User: The target is rhamnosyl O-methyltransferase from Sulfitobacter.

Target sequence: MIRSFKTPFTRPQLGAYHHGVMQYHYRDVMCNKSPIDIALYLHLIHAVQPATFIEIGTKFGGSAMMFRDVVRMYDMQTQIVSIDRAPPDVDDRFDGIRFVAGDVMALEQTFEQNAMFDLPRPWILSEDSAHTFDACMAVLEFGAQHLRSGEYLIMEDSVLAELDLADRFDGGPSRALETYLTQHPDIYDIDKTYCDMFGVNATTNPNGYLRKR

Starting minibinder: NKLREERLKEEAEFAVDFLVKNFPYLAGGDADDPDDREKLIAFVTDIFKGAYGKNPKMLEMALQVLAEYRAKR

This is the structural model for those sequences.
């Protein structure tokens, strides 16, 4: 059994917080990422020094732009790759980001067709796409097979269950995390350094910061 | 194209579901009370204009989804 998914926020506080998340823009592009988790990504990226950062779920490109700016701020040569079934129309603000058309349910094929298995290590892999149970399970299994020891998988939005929104996602990321980590206790560690930095699971990604063993 | 429109509709449907469920905590109303219906619609409309105002296609889809939600009640 894994640790609780409960955040330290009251239900009204969590609702207000997530209301802000859904309106958040990064440089005028919809980002929809929690400020607490932006700070956690800043810390994680610096600590890991990834050669490649892979995002699944581009949406409007706001988070991809942010991650590109973070690695530039750190003077890192990290490759930013952002995967989506329908990549957005982008302009010159998105230079230095590799947008890849792909389906979260077919990551092996996406990586093969785009020469992504040869991308330099270490990797950080961030899942922020469909949030369905099946999509989250597919990413967990992909990471189990293809991440190296010490590389990270971040599963976004395990908070959806606490917001009463998990049913539209077949239990969503928290159900996938609980199911997979219970069945496969030796594959990933929940990295409490990140999940608990601001309070136990004080994040929109409770138990979602995973380090590959 | 069709995949992008489907994507925008799904995003708008999620946003309506979230806002309806959080209406009591954010606006002090009850989504199931007919007397609060116009307050709920105004609450959701205002947030959509703030969140999607710089993306005309997303705003149009969001308001369409809100209109469909309103019609079902």
């Amino acid at each position: 059994m894994i640790r609780s998914f409960k955040t330290p926020f009251t239900r009204p506080q969590l609702g207000a917080y997530h209301h802000g998340v859904m309106q958040y823009h990064y440089r005028d592009v919809m980002c929809n990422k929690s400020p607490i988790d932006i700070a956690l990504y800043l810390h994680l990226i610096h600590a890991v020094q990834p050669a490649t950062f892979i995002e699944i779920g581009t949406k409007f490109g706001g988070s991809a732009m942010m991650f590109r700016d973070v690695v530039r701020m750190y003077d890192m040569q990290t490759q930013i790759v952002s995967i989506d079934r329908a990549p957005p129309d982008v302009d010159d603000r998105f230079d230095g980001i590799r947008f890849v058309a792909g389906d979260v349910m077919a990551l092996e094929q996406t990586f093969e067709q785009n020469a992504m298995f040869d991308l330099p290590r270490p990797w950080i892999l961030s899942e922020d796409s469909a949030h369905t149970f099946d999509a989250c399970m597919a990413v967990l299994e992909f990471g189990a097979q293809h991440l190296r020891s010490g590389e990270y998988l971040i599963m976004e939005d395990s908070v959806l269950a606490e917001l009463d929104l998990a049913d539209r996602f077949d239990g969503g990321p928290s159900r996938a995390l609980e199911t997979y980590l219970t069945q496969h206790p030796d594959i990933y560690d929940i990295d409490k350094t990140y999940c608990d930095m601001f309070g136990v699971n004080a994040t929109t990604n409770p138990n979602g910061y995973l380090r590959k063993r | 194209n069709k995949l992008r429109e489907e994507r925008l509709k799904e995003e708008a449907e999620f946003a309506v579901d979230f806002l309806v469920k959080n209406f009591p905590y954010l606006a002090g109303g009850d989504a199931d009370d007919p007397d609060d219906r116009e307050k709920l619609i105004a609450f959701v409309t205002d947030i959509f204009k703030g969140a999607y105002g710089k993306n005309p296609k997303m705003l149009e889809m969001a308001l369409q989804v809100l209109a469909e939600y309103r019609a079902k009640r």

Reply: Every structure and binding outcome here is computed from a model, not measured.

User: Binder Asp17, in helix 1, touches target Leu165 and forms a salt bridge with Arg168. Suppose Asp17→Asn were present. Would predicted binding be poorer?

Reply: Yes, poorer, with no reliable pose. Asparagine keeps the size but drops the charge, so losing the salt bridge is the likely cause.

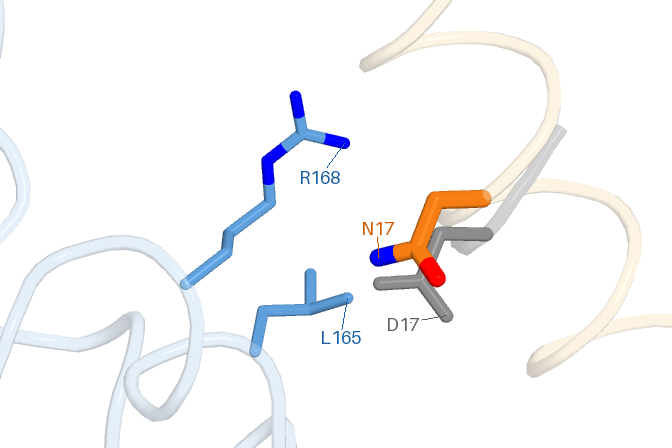
Asp17→Asn near target Leu165 and Arg168, with the old side chain gray, the new one orange and target residues blue. Only one of the repeated predictions is pictured each time, with dashes for its possible hydrogen bonds; the text counts only contacts that most of the models share.

User: Binder Phe18 rests against target His18, His19, Met22, Leu163 and Leu165. Does Phe18→Val make a better or worse binder?

Reply: A worse one is predicted, and its placement is uncertain. Valine is probably too short to span this broad patch.

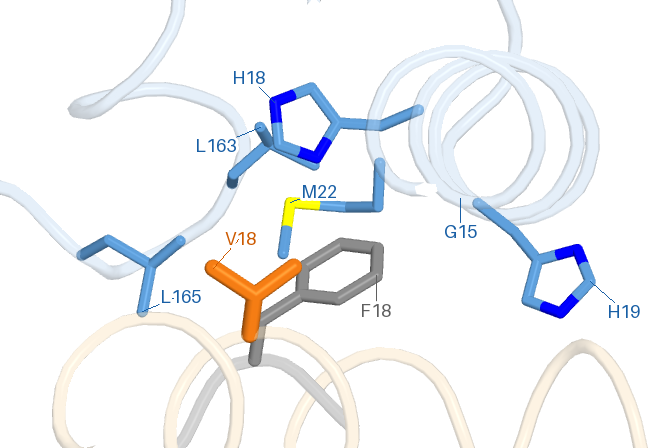
Phe18→Val with target His18, His19, Met22, Leu163 and Leu165.

User: Binder Leu8 packs against target Phe60. Characterise the effect of Leu8→Val.

Reply: Neutral: predicted binding is about the same. Valine only grazes Phe60 and other contacts shift, suggesting that close packing here is dispensable.

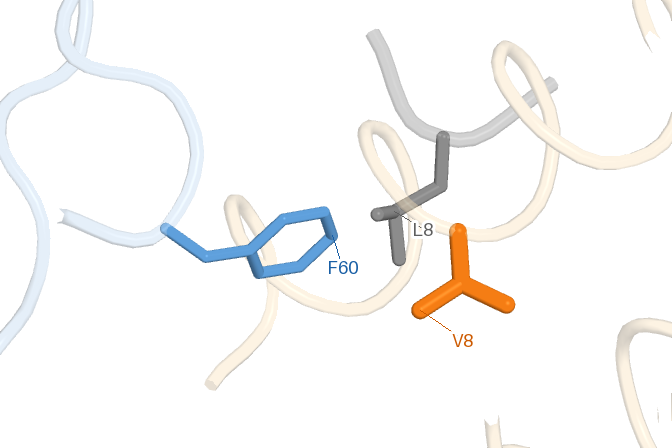
Leu8→Val beside target Phe60.

User: Binder Leu3, early in helix 1, lies against target Arg85 and Ala86. With Leu3→Val, would binding be poorer?

Reply: No, it is predicted to be about as good. Valine reaches the same residues, so a smaller hydrophobic group seems sufficient.

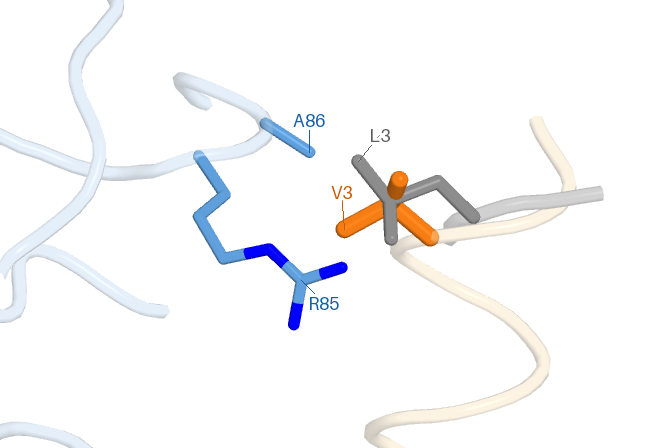
Leu3→Val beside target Arg85 and Ala86.

User: Binder Asn55, in a loop, just brushes target Phe60. Is Asn55→Val better or worse?

Reply: Far worse, by prediction, with no dependable pose. So light a contact does not explain this; asparagine may instead support the loop's shape.

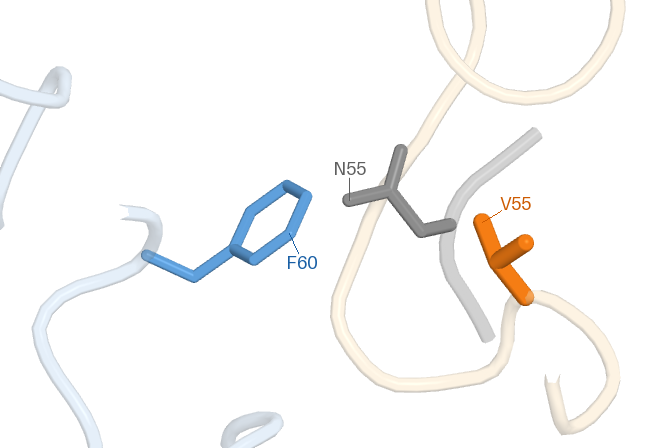
Asn55→Val near target Phe60.

User: Binder Gly50, in helix 2, scarcely reaches target Gln23 and His25. Characterise Gly50→Val.

Reply: Unfavourable: predicted binding suffers, and the pose is unresolved. Valine branches close to the backbone, which may crowd this spot or strain the helix.

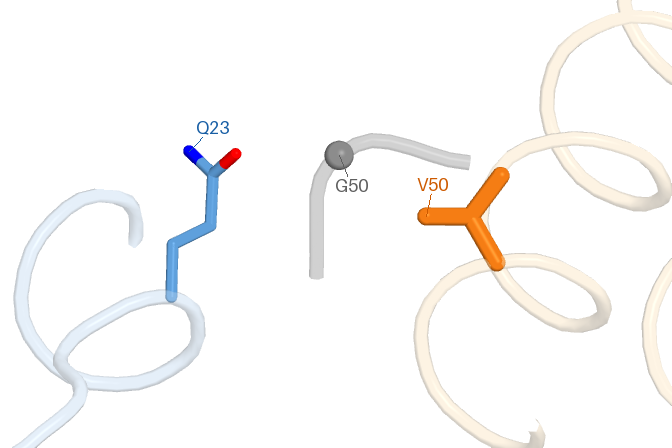
Gly50→Val laid onto the earlier design's pose, near target Gln23.

User: Suppose that glycine near target Gln23 and His25 undergoes Gly50→Asn instead. Would binding be poorer?

Reply: No, about as good in the model. Asparagine keeps the same faint contacts. A side chain can fit, so valine's shape or hydrophobicity is the likelier problem.

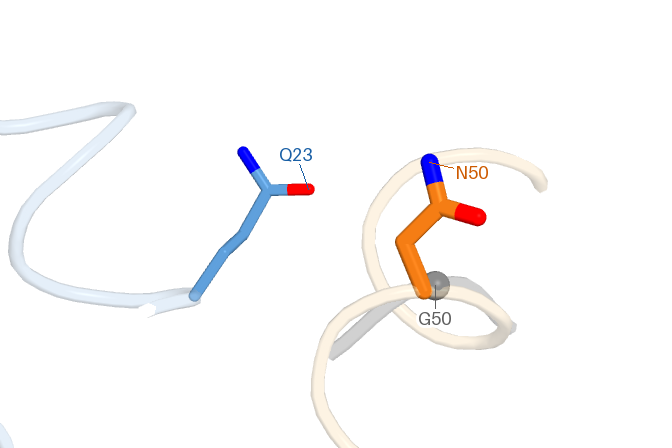
Gly50→Asn near target Gln23.

User: Binder Phe14 contacts target His18, Leu160, Leu165, Arg168 and Phe169. Is Phe14→Met better or worse?

Reply: Neither; predicted binding stays comparable. Methionine retains only Arg168 and Phe169, yet a flexible hydrophobic chain apparently serves. Elsewhere, binder Lys54 gains packing against target Asp28, and binder Arg4 loses its hydrogen bond to target Pro87.

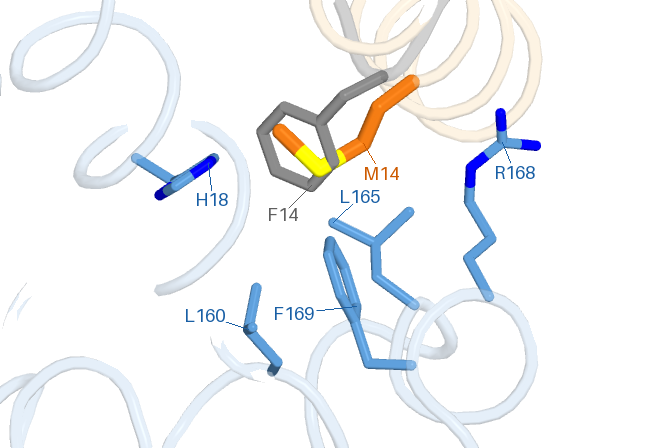
Phe14→Met with target His18, Leu160, Leu165, Arg168 and Phe169.

User: Back at binder Asn55, which skims target Phe60, characterise Asn55→Met.

Reply: Strongly unfavourable: predicted binding falls sharply, without a trustworthy pose. Branched and unbranched hydrophobic replacements both fare badly, suggesting that the loop relies on asparagine's polarity or backbone preferences.

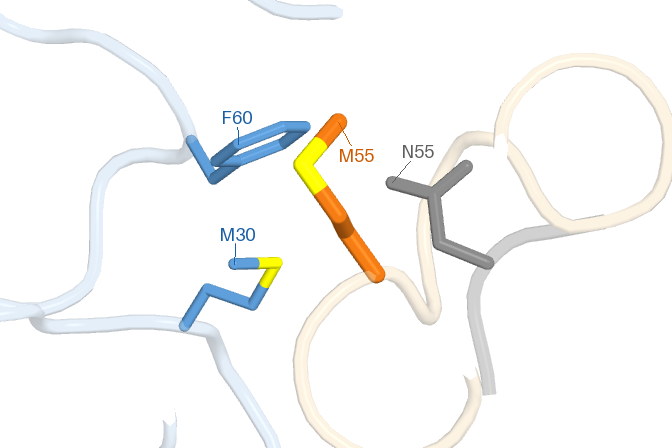
Asn55→Met laid onto the earlier design's pose, near target Met30 and Phe60.

User: Binder Leu19, in helix 1, packs against target Met22. Suppose Leu19→Asn were present. Would binding be poorer?

Reply: No, it is predicted to improve, and this variant becomes the running best. Asn19 lightly touches target His19, while binder Phe14 moves from target His18 to Met22. A polar group may suit the nearby histidine, or the repacking may help; the contacts do not settle it.

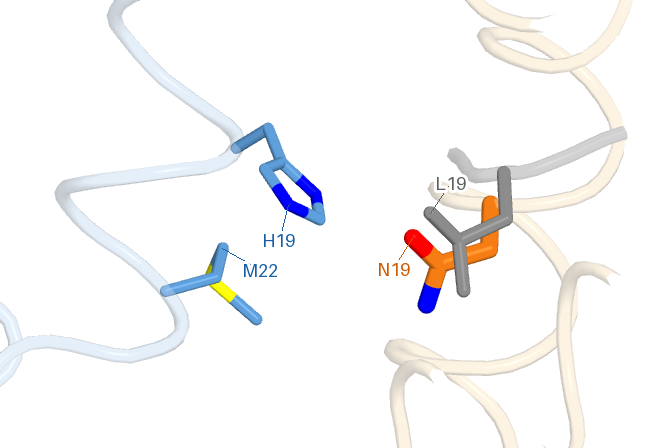
Leu19→Asn near target His19 and Met22.

User: In the running best, binder Ala51 makes a backbone hydrogen bond to target His25. Is Ala51→Gly better or worse?

Reply: Worse, in the prediction. Glycine only grazes target Gln23 and His25, and the hydrogen bond disappears. Its flexibility probably loosens this part of helix 2.

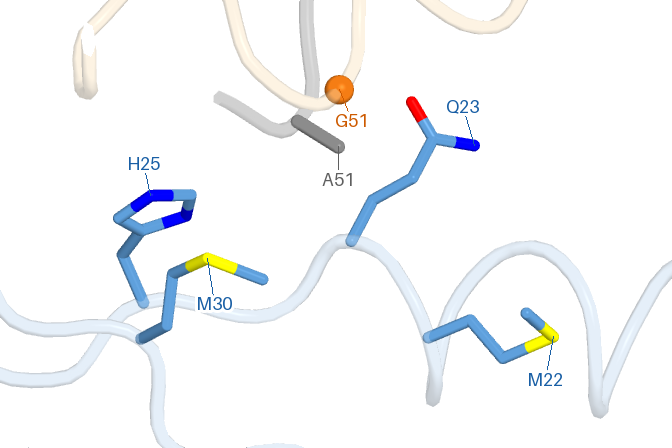
Ala51→Gly with target Met22, Gln23, His25 and Met30.

User: Binder Ile47, also in helix 2, sits against target His19. Characterise Ile47→Phe.

Reply: Strongly favourable: predicted binding improves greatly, and this substitution joins Asn19 in the running best. The ring covers target His19, Met22 and Gln23, likely filling space along that helix that isoleucine cannot reach. Binder Arg4 also gains a hydrogen bond to the backbone of target Lys59.

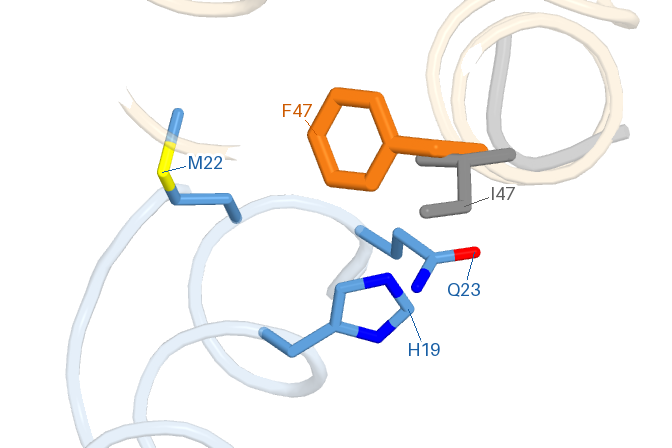
Ile47→Phe with target His19, Met22 and Gln23.

User: Binder Leu26 contacts target Gly15, Ala16 and His19. With Leu26→His, would binding be poorer?

Reply: No, the model rates it about as good, so leucine stays. Histidine keeps Ala16 and His19 but loses Gly15, while binder Phe43 gains contact with target His19, perhaps compensating.

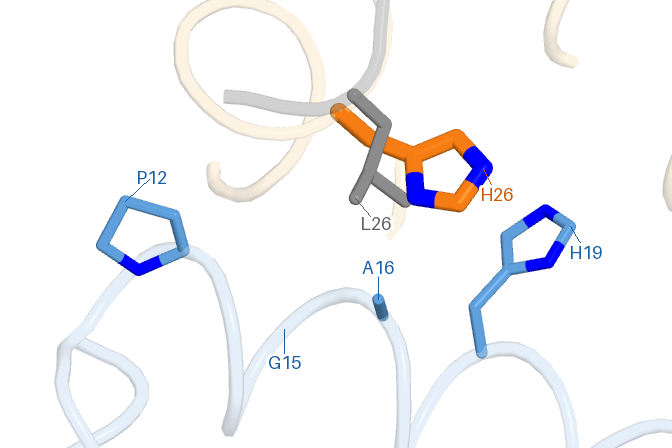
Leu26→His with target Pro12, Gly15, Ala16 and His19.

User: Binder Asp17 still touches target Leu165 and pairs with Arg168. Is Asp17→Glu better or worse?

Reply: Neither; it is predicted to be comparable, and aspartate stays. Glutamate preserves both interactions and also packs against Arg168. Given the asparagine result, charge seems to matter more than length.

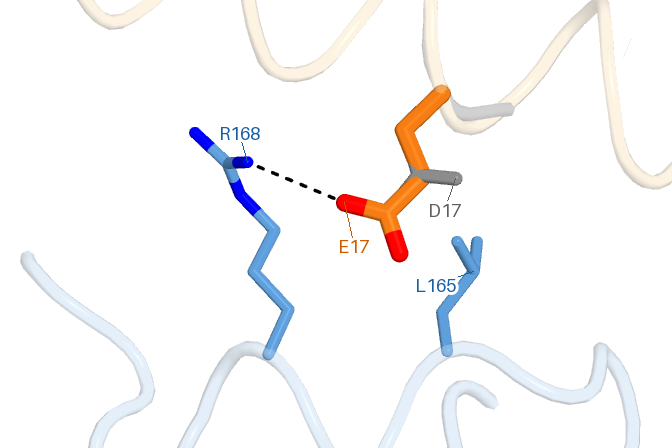
Asp17→Glu near target Leu165 and Arg168.

User: Binder Tyr25, in helix 1, lies against target Arg11 and Pro12. Characterise Tyr25→Ala.

Reply: Unfavourable: predicted binding suffers. Alanine loses Arg11 and hardly reaches Pro12, so the ring's broad surface probably matters. Binder Arg4 also trades its hydrogen bonds with target Lys59 and Ala86 for one with Pro87.

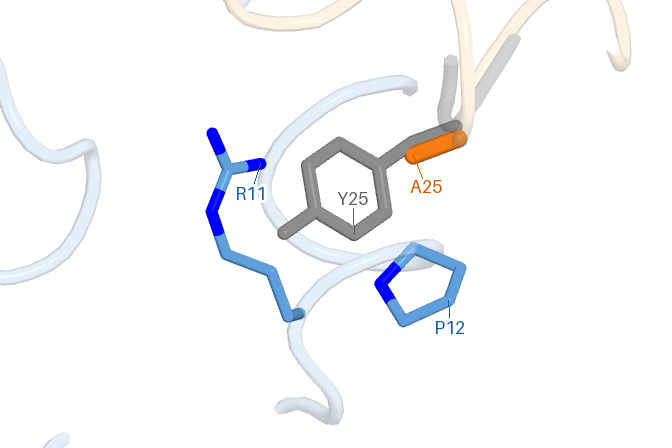
Tyr25→Ala near target Arg11 and Pro12.

User: Binder Asn22 hydrogen-bonds to target Arg11 and touches Gly15. Suppose Asn22→Gln were present. Would binding be poorer?

Reply: No, about as good by prediction, so asparagine stays. The longer amide keeps the Arg11 bond, probably the essential feature, although it loses Gly15 and neighbouring contacts rearrange.

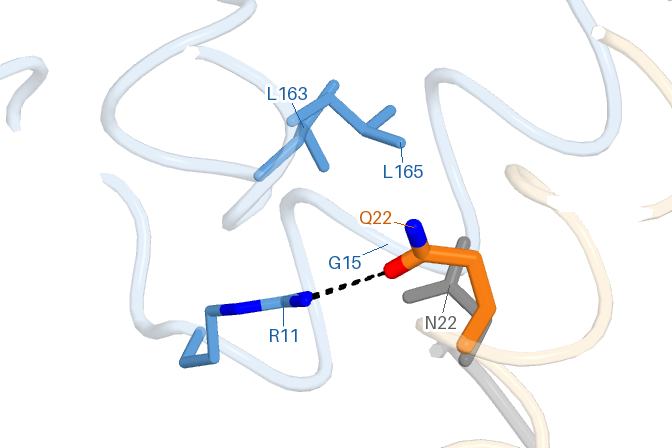
Asn22→Gln with target Arg11, Gly15, Leu163 and Leu165.

User: Which design is best overall?

Reply: The one carrying Leu19→Asn and Ile47→Phe, predicted to bind far better than the start. In its confidently modelled interface, binder Asn19 hydrogen-bonds to target His19.

Final sequence: NKLREERLKEEAEFAVDFNVKNFPYLAGGDADDPDDREKLIAFVTDFFKGAYGKNPKMLEMALQVLAEYRAKR

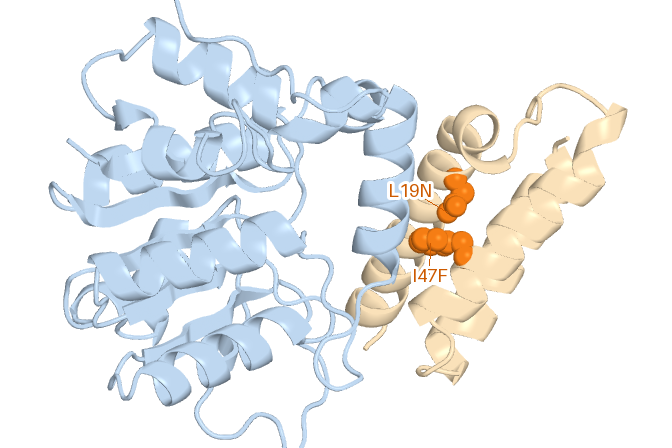
The final complex, with the target pale blue, the binder pale orange and the side chains that differ from the start as orange spheres.

User: What does this target want from a binder?

Reply: The predictions favour aromatic rings along the target helix running from Arg11 to Gln23: binder Phe47 over His19, Met22 and Gln23, Phe18 between that helix and Leu163 and Leu165, and Tyr25 against Arg11 and Pro12. They also favour a negative charge at binder position 17 facing target Arg168, asparagine over leucine at 19, and keeping Ala51 and Asn55.

Either amide serves at binder position 22, opposite target Arg11. Valine is tolerated at 3 and 8, methionine at 14, histidine at 26 and asparagine at 50, each tested alone. The predictions argue against small side chains at 18 or 25, removing the charge at 17, valine at 50, glycine at 51 and hydrophobic replacements at 55.